Designing an antibody against bacterial phosphoribosyl-ATP pyrophosphatase

The target is phosphoribosyl-ATP pyrophosphatase from Bacteria, and the binder is an antibody Fv made of a VH and a VL chain.

Target sequence: MDNIKFLAQLELIIIDRLKNDPEGSYTASLAKKGIDKVLQKVGEEAVEYIIDAKNKNKERTLSEAADLLYHFLVSLQVQGLSLEDVVSVLEKRHLK

Starting design, VH and VL: VH: EVQLQESGPSLVKPSQTLSLTCSVTGDSMTGAYWNWIRKFPGNKLEYMGYIFATGFLTYNPSLKSRISITRDTSKNQYYLQLNSVTTEDTATYYCARALKNEGLDYWGQGTTLTVSS VL: DVLMTQTPLSLPVSLGDQASISCRSSQSLVDWAGINLLEWYLQKPGQSPKLLIYKASSRASGVPDRFSGSGSGTDFTLKISRVEAEDLGVYYCFQSLHEPYTFGAGTKLELK

A model of the two together, with the target as the first chain:
Amino acid sequence: MDNIKFLAQLELIIIDRLKNDPEGSYTASLAKKGIDKVLQKVGEEAVEYIIDAKNKNKERTLSEAADLLYHFLVSLQVQGLSLEDVVSVLEKRHLK
Amino acid sequence: EVQLQESGPSLVKPSQTLSLTCSVTGDSMTGAYWNWIRKFPGNKLEYMGYIFATGFLTYNPSLKSRISITRDTSKNQYYLQLNSVTTEDTATYYCARALKNEGLDYWGQGTTLTVSS
Amino acid sequence: DVLMTQTPLSLPVSLGDQASISCRSSQSLVDWAGINLLEWYLQKPGQSPKLLIYKASSRASGVPDRFSGSGSGTDFTLKISRVEAEDLGVYYCFQSLHEPYTFGAGTKLELK
Repeated sequence: MDNIKFLAQLELIIIDRLKNDPEGSYTASLAKKGIDKVLQKVGEEAVEYIIDAKNKNKERTLSEAADLLYHFLVSLQVQGLSLEDVVSVLEKRHLK
Repeated sequence: EVQLQESGPSLVKPSQTLSLTCSVTGDSMTGAYWNWIRKFPGNKLEYMGYIFATGFLTYNPSLKSRISITRDTSKNQYYLQLNSVTTEDTATYYCARALKNEGLDYWGQGTTLTVSS
Repeated sequence: DVLMTQTPLSLPVSLGDQASISCRSSQSLVDWAGINLLEWYLQKPGQSPKLLIYKASSRASGVPDRFSGSGSGTDFTLKISRVEAEDLGVYYCFQSLHEPYTFGAGTKLELK
């Protein structure tokens, strides 16, 4: 079950797209619009996830969860934060 | 069945505010994007903006200082205001629903609004 | 703003012909997940626009299979395999990835 490790790879992909700023990249274009727009996308995806989960639509729920995770990771990077920072918080809570 | 219907005046004078209502039936206005689009004489379409189910907004920057989109979920309606209109705002105005990444799947019938003295 | 260029602007046909309409965007319409956020709409005289194709190639509900969309990135095509009278009108491409969302200028499908 190695695909959970893909989250770290996805973060590296996001970092690369933000750094290299290729023309036409969705990620770079979204980030250029500023943190408020990135956070708006996080909020929209969270609502879509909730609605699909409440409607018990498994396929759409997973699709929206993936979109939420993606935009959440982008939001961390534009703030100079990382997935590792978030996981460290979770790990510290568990050890208490 | 989802249905949308625009209502409002058909004539507005220059410098006044255009105000339109979109009435929605068959959908509770949750989890969707509620859009305004207009078609100018000459068949050119312009995307104006949306209000999302939670109240998040996006406006076309060309309209930024003049446009306002609001909603009333208790009435199942959303609204367009466009301030300081000119004859260049003469168009047919449409409200339309979008589900994420699935396009504008339901449109109102359209309402033609003329800006004239 | 993303410029959407449709060709041709007018497409005269006979009933039963194939028809092909091109849409080119000034920026890639591929999102982070590889999805092309390109749509096709048909507006018949006196009617509201109707969604035909979303995600470049997915047919909307109730749209006949003689309509097909293809393409990716910046180049997209709508094909009608056998034009019927009910297909006449103005076709628009639309991108919903980069704000502000933008339409093409339209292609009028009309009888010769």

Residues are numbered sequentially along each chain as shown, not by an antibody numbering scheme. The structures and the effects of the substitutions are all computed from modelled interfaces, not measured, so whether any of these designs really binds is unknown.

The first design carries VH p.Tyr33Phe/p.Tyr50Asn/p.Thr54Ile. In the starting design, Tyr33 in CDR-H1 hydrogen-bonds to the target's Glu44 and lies against it. Tyr50 in CDR-H2 hydrogen-bonds to target Gln40 and Glu44, and Thr54, also in CDR-H2, rests on target Val47. The three substitutions together leave predicted binding about level, so the starting design remains the working design. Phe33 makes only slight contact with Glu44 and Glu48, while Asn50 and Ile54 have no lasting contact with the target. Ala53 of VH now covers Val47, which may offset part of the loss, but the contacts do not fully explain why so little changes.

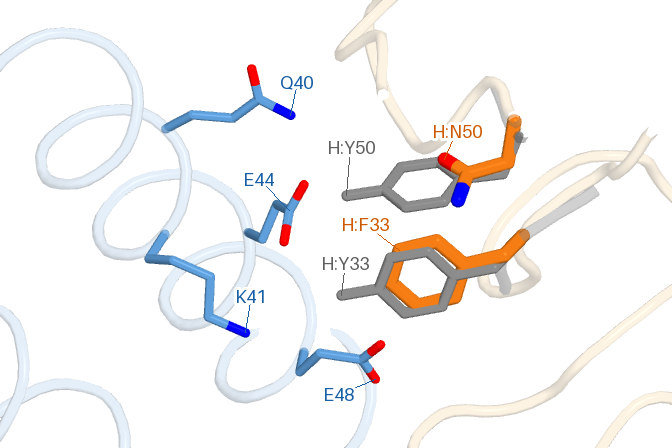
VH p.Tyr33Phe and p.Tyr50Asn, with the old side chains in gray, the new ones in orange and target residues Gln40, Lys41, Glu44 and Glu48 in blue. Throughout, dashed lines are the polar contacts of just the one model drawn; the description keeps to bonds found in a majority of the models.

The next design changes position 33 alone, with VH p.Tyr33Arg. The tyrosine it replaces has its hydrogen bond and its packing on target Glu44, and nothing further. This design is a better predicted binder, and it becomes the working design. Arg33 forms salt bridges with both Glu44 and Glu48 of the target. A positive charge facing two acids is the likely reason, and it seems to outweigh the loss of Tyr50's hydrogen bond to Gln40 and Thr54's contact with Val47.

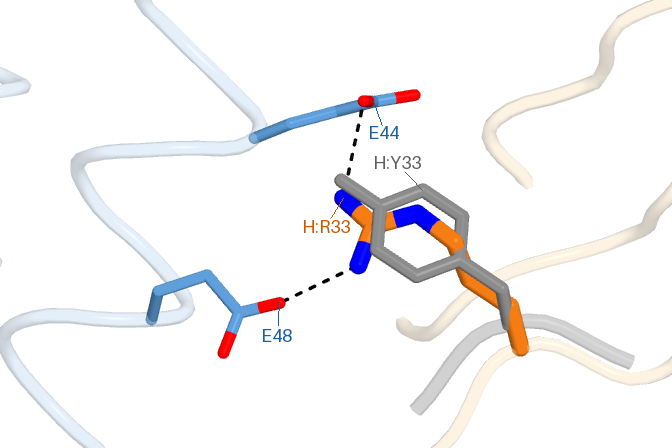
VH p.Tyr33Arg beside target residues Glu44 and Glu48.

Two CDR-H2 aromatics and a CDR-L1 serine change next, in VH p.Phe52Asp/p.Phe56Val with VL p.Ser28Gly. Phe52 packs against target Glu44, Val47 and Glu48, and Phe56 against Gln40, Gly43 and Glu44. Ser28 of VL only grazes target Gly24. The combination is expected to be a much weaker binder, and the working design stands. The model no longer settles on a reliable placement for the antibody, so no new contacts can be read from it. Asp52 would put a negative charge where a phenylalanine lay near two glutamates, and Val56 is much smaller than the ring it replaces. Either could contribute, but the design does not separate them.

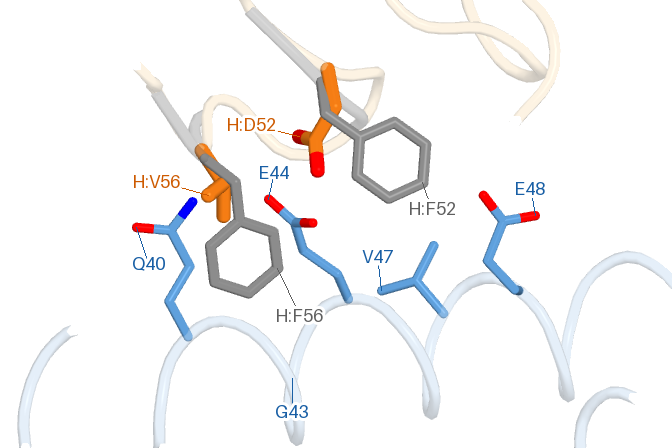
VH p.Phe52Asp and p.Phe56Val, laid onto the earlier design's pose, with target residues Gln40, Gly43, Glu44, Val47 and Glu48.

VH p.Arg33Leu/p.Ala53Phe/p.Phe56Trp follows. Arg33 holds its salt bridges to target Glu44 and Glu48, Ala53 lightly touches Val47, and Phe56 covers Gln40, Gly43 and Glu44. The result falls far behind in the prediction, and the working design is kept. Again the modelled placement is too uncertain to interpret contact by contact. Leu33 cannot pair with the two glutamates, which probably costs something, but the share of the two larger aromatic side chains remains unknown.

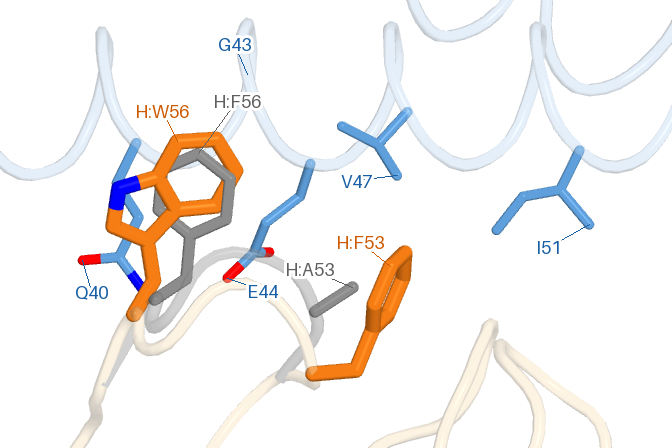
VH p.Phe56Trp and p.Ala53Phe near target residues Gln40, Gly43, Glu44, Val47 and Ile51.

VH p.Thr58Asp is a single substitution in CDR-H2. Thr58 hydrogen-bonds to target Lys37 and Gln40. Predicted binding hardly moves, and the working design does not change. Asp58 forms a salt bridge with Lys37 but gives up the hydrogen bond to Gln40, and Glu99 of VL gains a salt bridge with target Lys41. The new charge pairing suits a lysine, though the lost hydrogen bond may cancel much of its value.

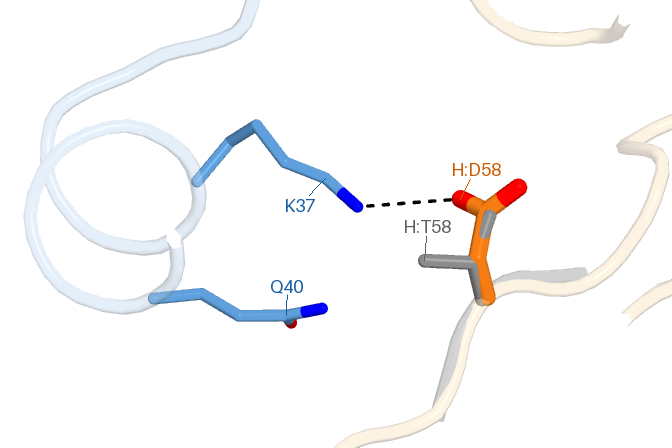
VH p.Thr58Asp beside target residues Lys37 and Gln40.

In CDR-H1, VH p.Gly31Pro replaces a glycine that just reaches target Ile51. The design comes out level with the working design, which stays in place. Pro31 now packs against Ile51. This is a sensible match of nonpolar surfaces, but probably too small a contact to matter much.

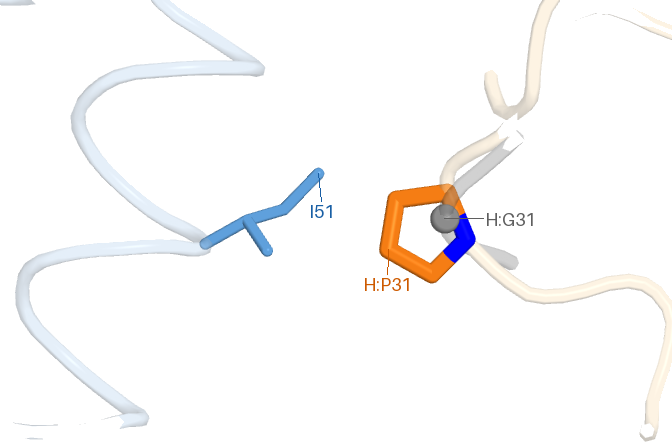
VH p.Gly31Pro next to target residue Ile51.

VH p.Asn101His alters CDR-H3 at a residue with no lasting contact with the target. It brings no clear change in predicted binding and is not carried forward. His101 comes near target Asp67 but touches it only lightly, which fits the flat result.

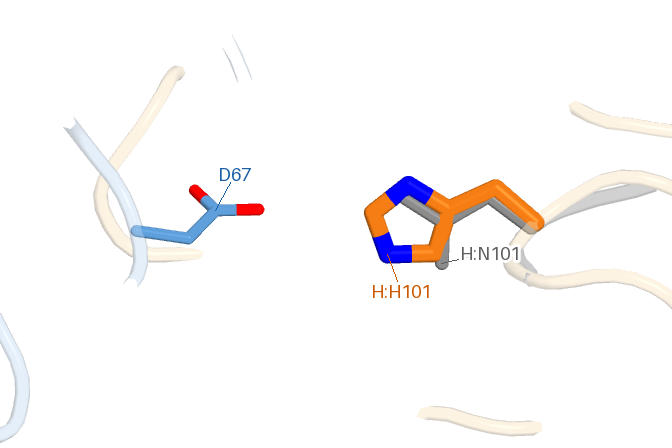
VH p.Asn101His near target residue Asp67.

VH p.Phe56His tests the CDR-H2 aromatic by itself. In the working design, Phe56 lies across target Gln40, Gly43 and Glu44. The histidine version is predicted to bind far more weakly, so the phenylalanine is retained. His56 keeps its packing on Gln40 but loses Gly43 and Glu44. Elsewhere, Arg33 loses its salt bridge to Glu48, while Thr54 regains contact with Val47. Histidine is smaller and more polar than phenylalanine, so it probably covers this surface less well.

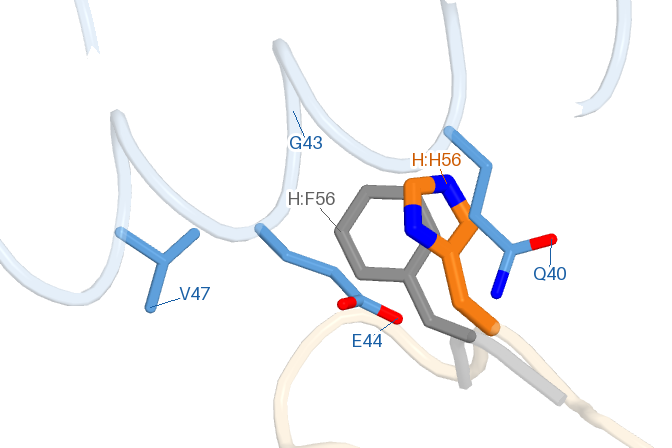
VH p.Phe56His with target residues Gln40, Gly43, Glu44 and Val47.

The following design joins VH p.Thr54Gly/p.Thr58Asp with VL p.Trp32Tyr. Thr54 has no steady target contact in the working design, and Thr58 hydrogen-bonds to target Lys37 and Gln40. Trp32 in CDR-L1 packs on target Tyr26, Ala66, Asp67 and Tyr70 and hydrogen-bonds to Asp67. This combination is expected to be a much stronger binder and becomes the working design. Tyr32 keeps the hydrogen bond to Asp67 and packs on Tyr26, Asp67, Tyr70 and His71, exchanging Ala66 for His71. Asp58 again forms its salt bridge with Lys37, Gly54 touches nothing, and Phe56 extends its packing to Val47. Glu99 of VL stops packing on Lys37. Since p.Thr58Asp alone changed little, the gain more likely comes from the other two substitutions or from the combination, but no design tests those two separately.

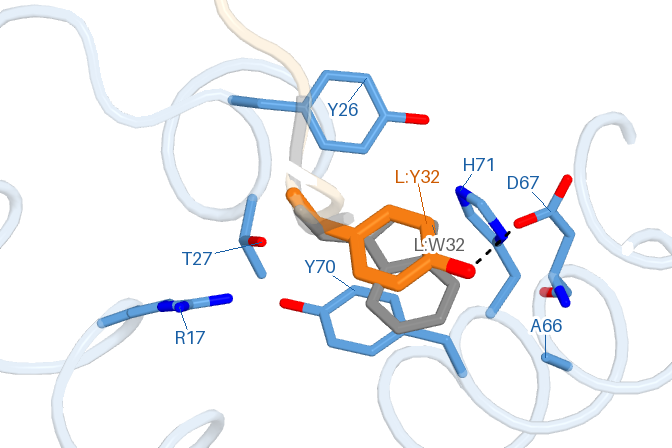
VL p.Trp32Tyr among target residues Arg17, Tyr26, Thr27, Ala66, Asp67, Tyr70 and His71.

VH p.Tyr50Arg/p.Phe56Trp with VL p.Leu97Ile comes next. Tyr50 hydrogen-bonds to target Glu44 and packs on it, Phe56 covers Gln40, Gly43, Glu44 and Val47, and Leu97 in CDR-L3 rests on Tyr26. The design is a far poorer predicted binder, and the working design is unchanged. The new contacts look much like the old ones: Arg50 forms a salt bridge with Glu44, Trp56 packs on the same four residues as phenylalanine, and Ile97 stays on Tyr26. Asp58 gains a hydrogen bond to Gln40 but sits close to the like-charged Glu44. That repulsion may hurt, yet the contacts do not account for so large a loss.

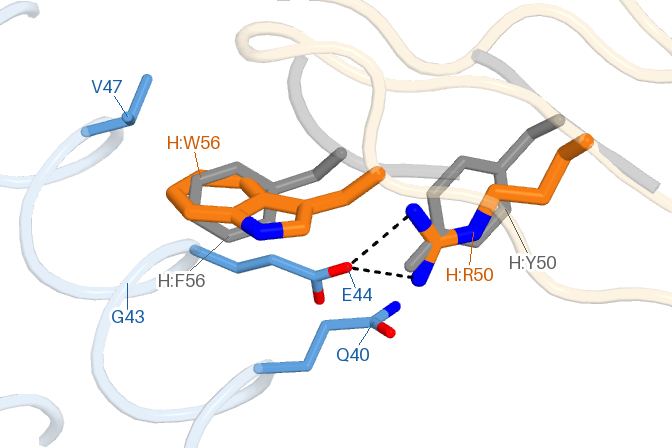
VH p.Phe56Trp and p.Tyr50Arg with target residues Gln40, Gly43, Glu44 and Val47.

Next is VH p.Arg33Asn/p.Phe56Leu with VL p.Ser28Tyr. Arg33 bridges target Glu44 and Glu48, Phe56 packs on Gln40, Gly43, Glu44 and Val47, and Ser28 brushes Gly24. Predicted binding drops sharply, and the working design is kept. Asn33 finds no lasting target contact, Leu56 holds only Gly43 and Glu44, and Tyr28 touches Gly24 no more firmly than serine did. The missing charge at 33 and the smaller side chain at 56 are both plausible causes, but they cannot be told apart here.

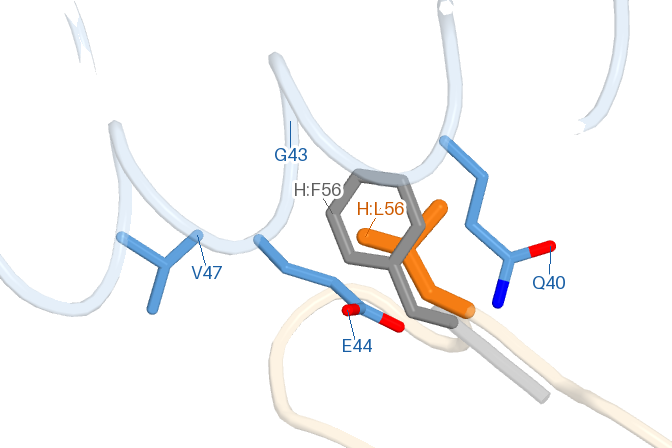
VH p.Phe56Leu with target residues Gln40, Gly43, Glu44 and Val47.

VH p.Arg33Asn/p.Leu57Ile with VL p.Tyr32Leu again removes the arginine that pairs with target Glu44 and Glu48. Leu57 in CDR-H2 hydrogen-bonds to Gln40 through its backbone, and Tyr32 of VL packs on Tyr26, Asp67, Tyr70 and His71 while hydrogen-bonding to Asp67. The design falls well behind in the prediction and is not carried forward. Asn33 makes no steady contact, and Ile57 keeps the backbone hydrogen bond. Leu32 stays on Tyr26 and Tyr70 but loses Asp67 and His71, as expected of a side chain that cannot hydrogen-bond. His98 of VL newly packs on Tyr26, and Phe56 loses Val47.

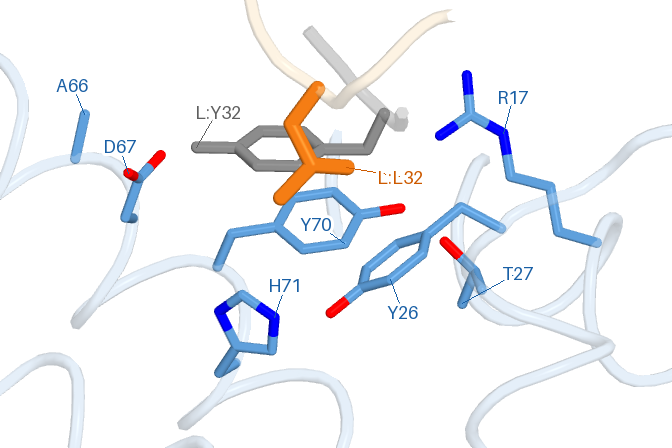
VL p.Tyr32Leu among target residues Arg17, Tyr26, Thr27, Ala66, Asp67, Tyr70 and His71.

VH p.Leu57Ile then stands alone, at the residue whose backbone hydrogen-bonds to target Gln40. The prediction shows no real difference, and the working design keeps leucine. Ile57 makes the same backbone hydrogen bond, which fits a position where the side chain itself does little. It also suggests that the large loss in the previous design lies mainly with its other two substitutions.

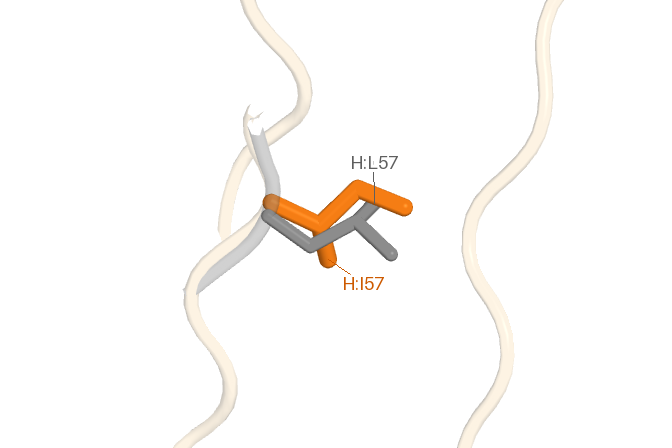
VH p.Leu57Ile, with no target residue close enough to be drawn.

VH p.Arg33Tyr puts the original tyrosine back in the present working design, in place of the arginine that bridges target Glu44 and Glu48. It is predicted to bind more weakly, and arginine stays. Tyr33 packs on Glu44 but has no salt bridge to either acid. Tyr50 regains its hydrogen bond to Gln40, and Phe56 loses Val47. The loss of charge pairing is the likely reason, in line with the gain seen when arginine first replaced tyrosine.

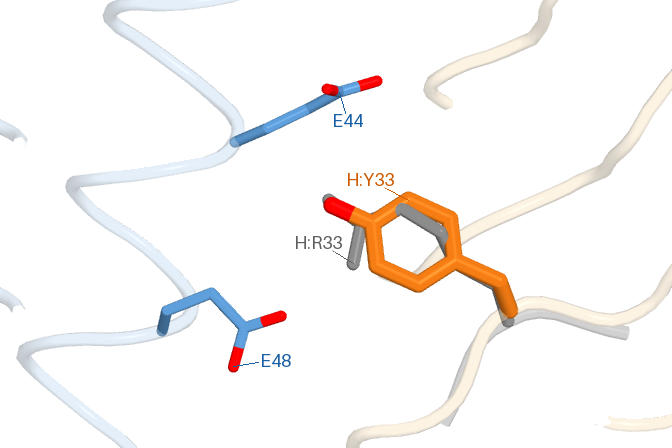
VH p.Arg33Tyr beside target residues Glu44 and Glu48.

The VL design p.Ser28Leu/p.Tyr32Leu/p.Leu97Pro changes three residues: Ser28, which brushes target Gly24; Tyr32, with its packing on Tyr26, Asp67, Tyr70 and His71 and its hydrogen bond to Asp67; and Leu97, which packs on Tyr26. It is a poorer predicted binder, and the working design stands. Leu28 has no steady contact, Leu32 keeps only Tyr26 and Tyr70, and Pro97 barely reaches Tyr26. Losing the polar contact at 32 and packing at 97 could both weaken the interface, but their shares are not separated.

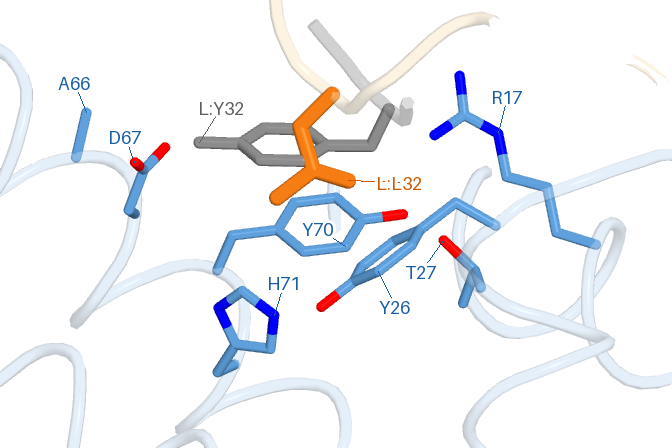
VL p.Tyr32Leu among target residues Arg17, Tyr26, Thr27, Ala66, Asp67, Tyr70 and His71.

The best design overall is therefore the one that combines VH p.Tyr33Arg/p.Thr54Gly/p.Thr58Asp with VL p.Trp32Tyr, and it is expected to be a much stronger binder than the starting design.

Best design, VH and VL: VH: EVQLQESGPSLVKPSQTLSLTCSVTGDSMTGARWNWIRKFPGNKLEYMGYIFAGGFLDYNPSLKSRISITRDTSKNQYYLQLNSVTTEDTATYYCARALKNEGLDYWGQGTTLTVSS VL: DVLMTQTPLSLPVSLGDQASISCRSSQSLVDYAGINLLEWYLQKPGQSPKLLIYKASSRASGVPDRFSGSGSGTDFTLKISRVEAEDLGVYYCFQSLHEPYTFGAGTKLELK

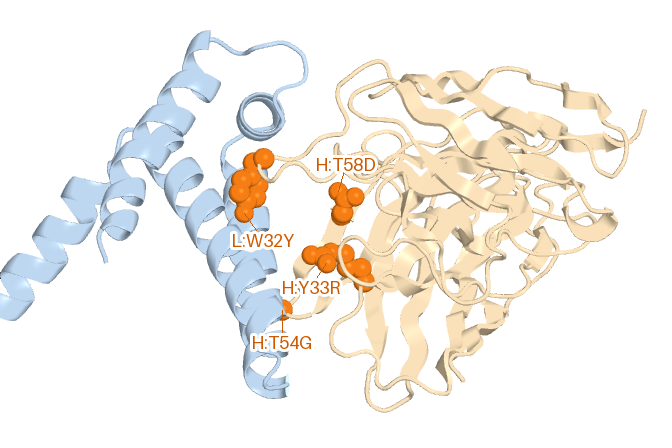
The whole complex, with the target in pale blue, the binder in pale orange and the side chains that differ from the starting design as orange spheres.

For this target, the predictions favor a positive charge at VH 33, where arginine meets Glu44 and Glu48; tyrosine there is weaker, and leucine and asparagine appear only in designs that lose heavily. They favor keeping phenylalanine at VH 56, over Gln40, Gly43, Glu44 and Val47. Histidine alone is costly there, and valine, leucine and tryptophan all occur in poor combinations. Phe52 is best left in place too, though its only replacement, aspartate, was tested alongside a change at 56. At VL 32, an aromatic side chain that can also hydrogen-bond to Asp67 looks best. Tyrosine is in the best design, while leucine appears only in weaker combinations. An acid at VH 58 pairs with Lys37 but brings little by itself. VH 31, 57 and 101 tolerate the single changes tried and offer little to gain. Lys100 of VH, which bridges Glu45, Glu64 and Asp67, and Glu99 of VL, which bridges Lys37, were never varied; their charges suit the target and are sensible to keep. Above all, the predictions advise against giving up the positive charge facing the Glu44 and Glu48 pair or shrinking the aromatic at VH 56.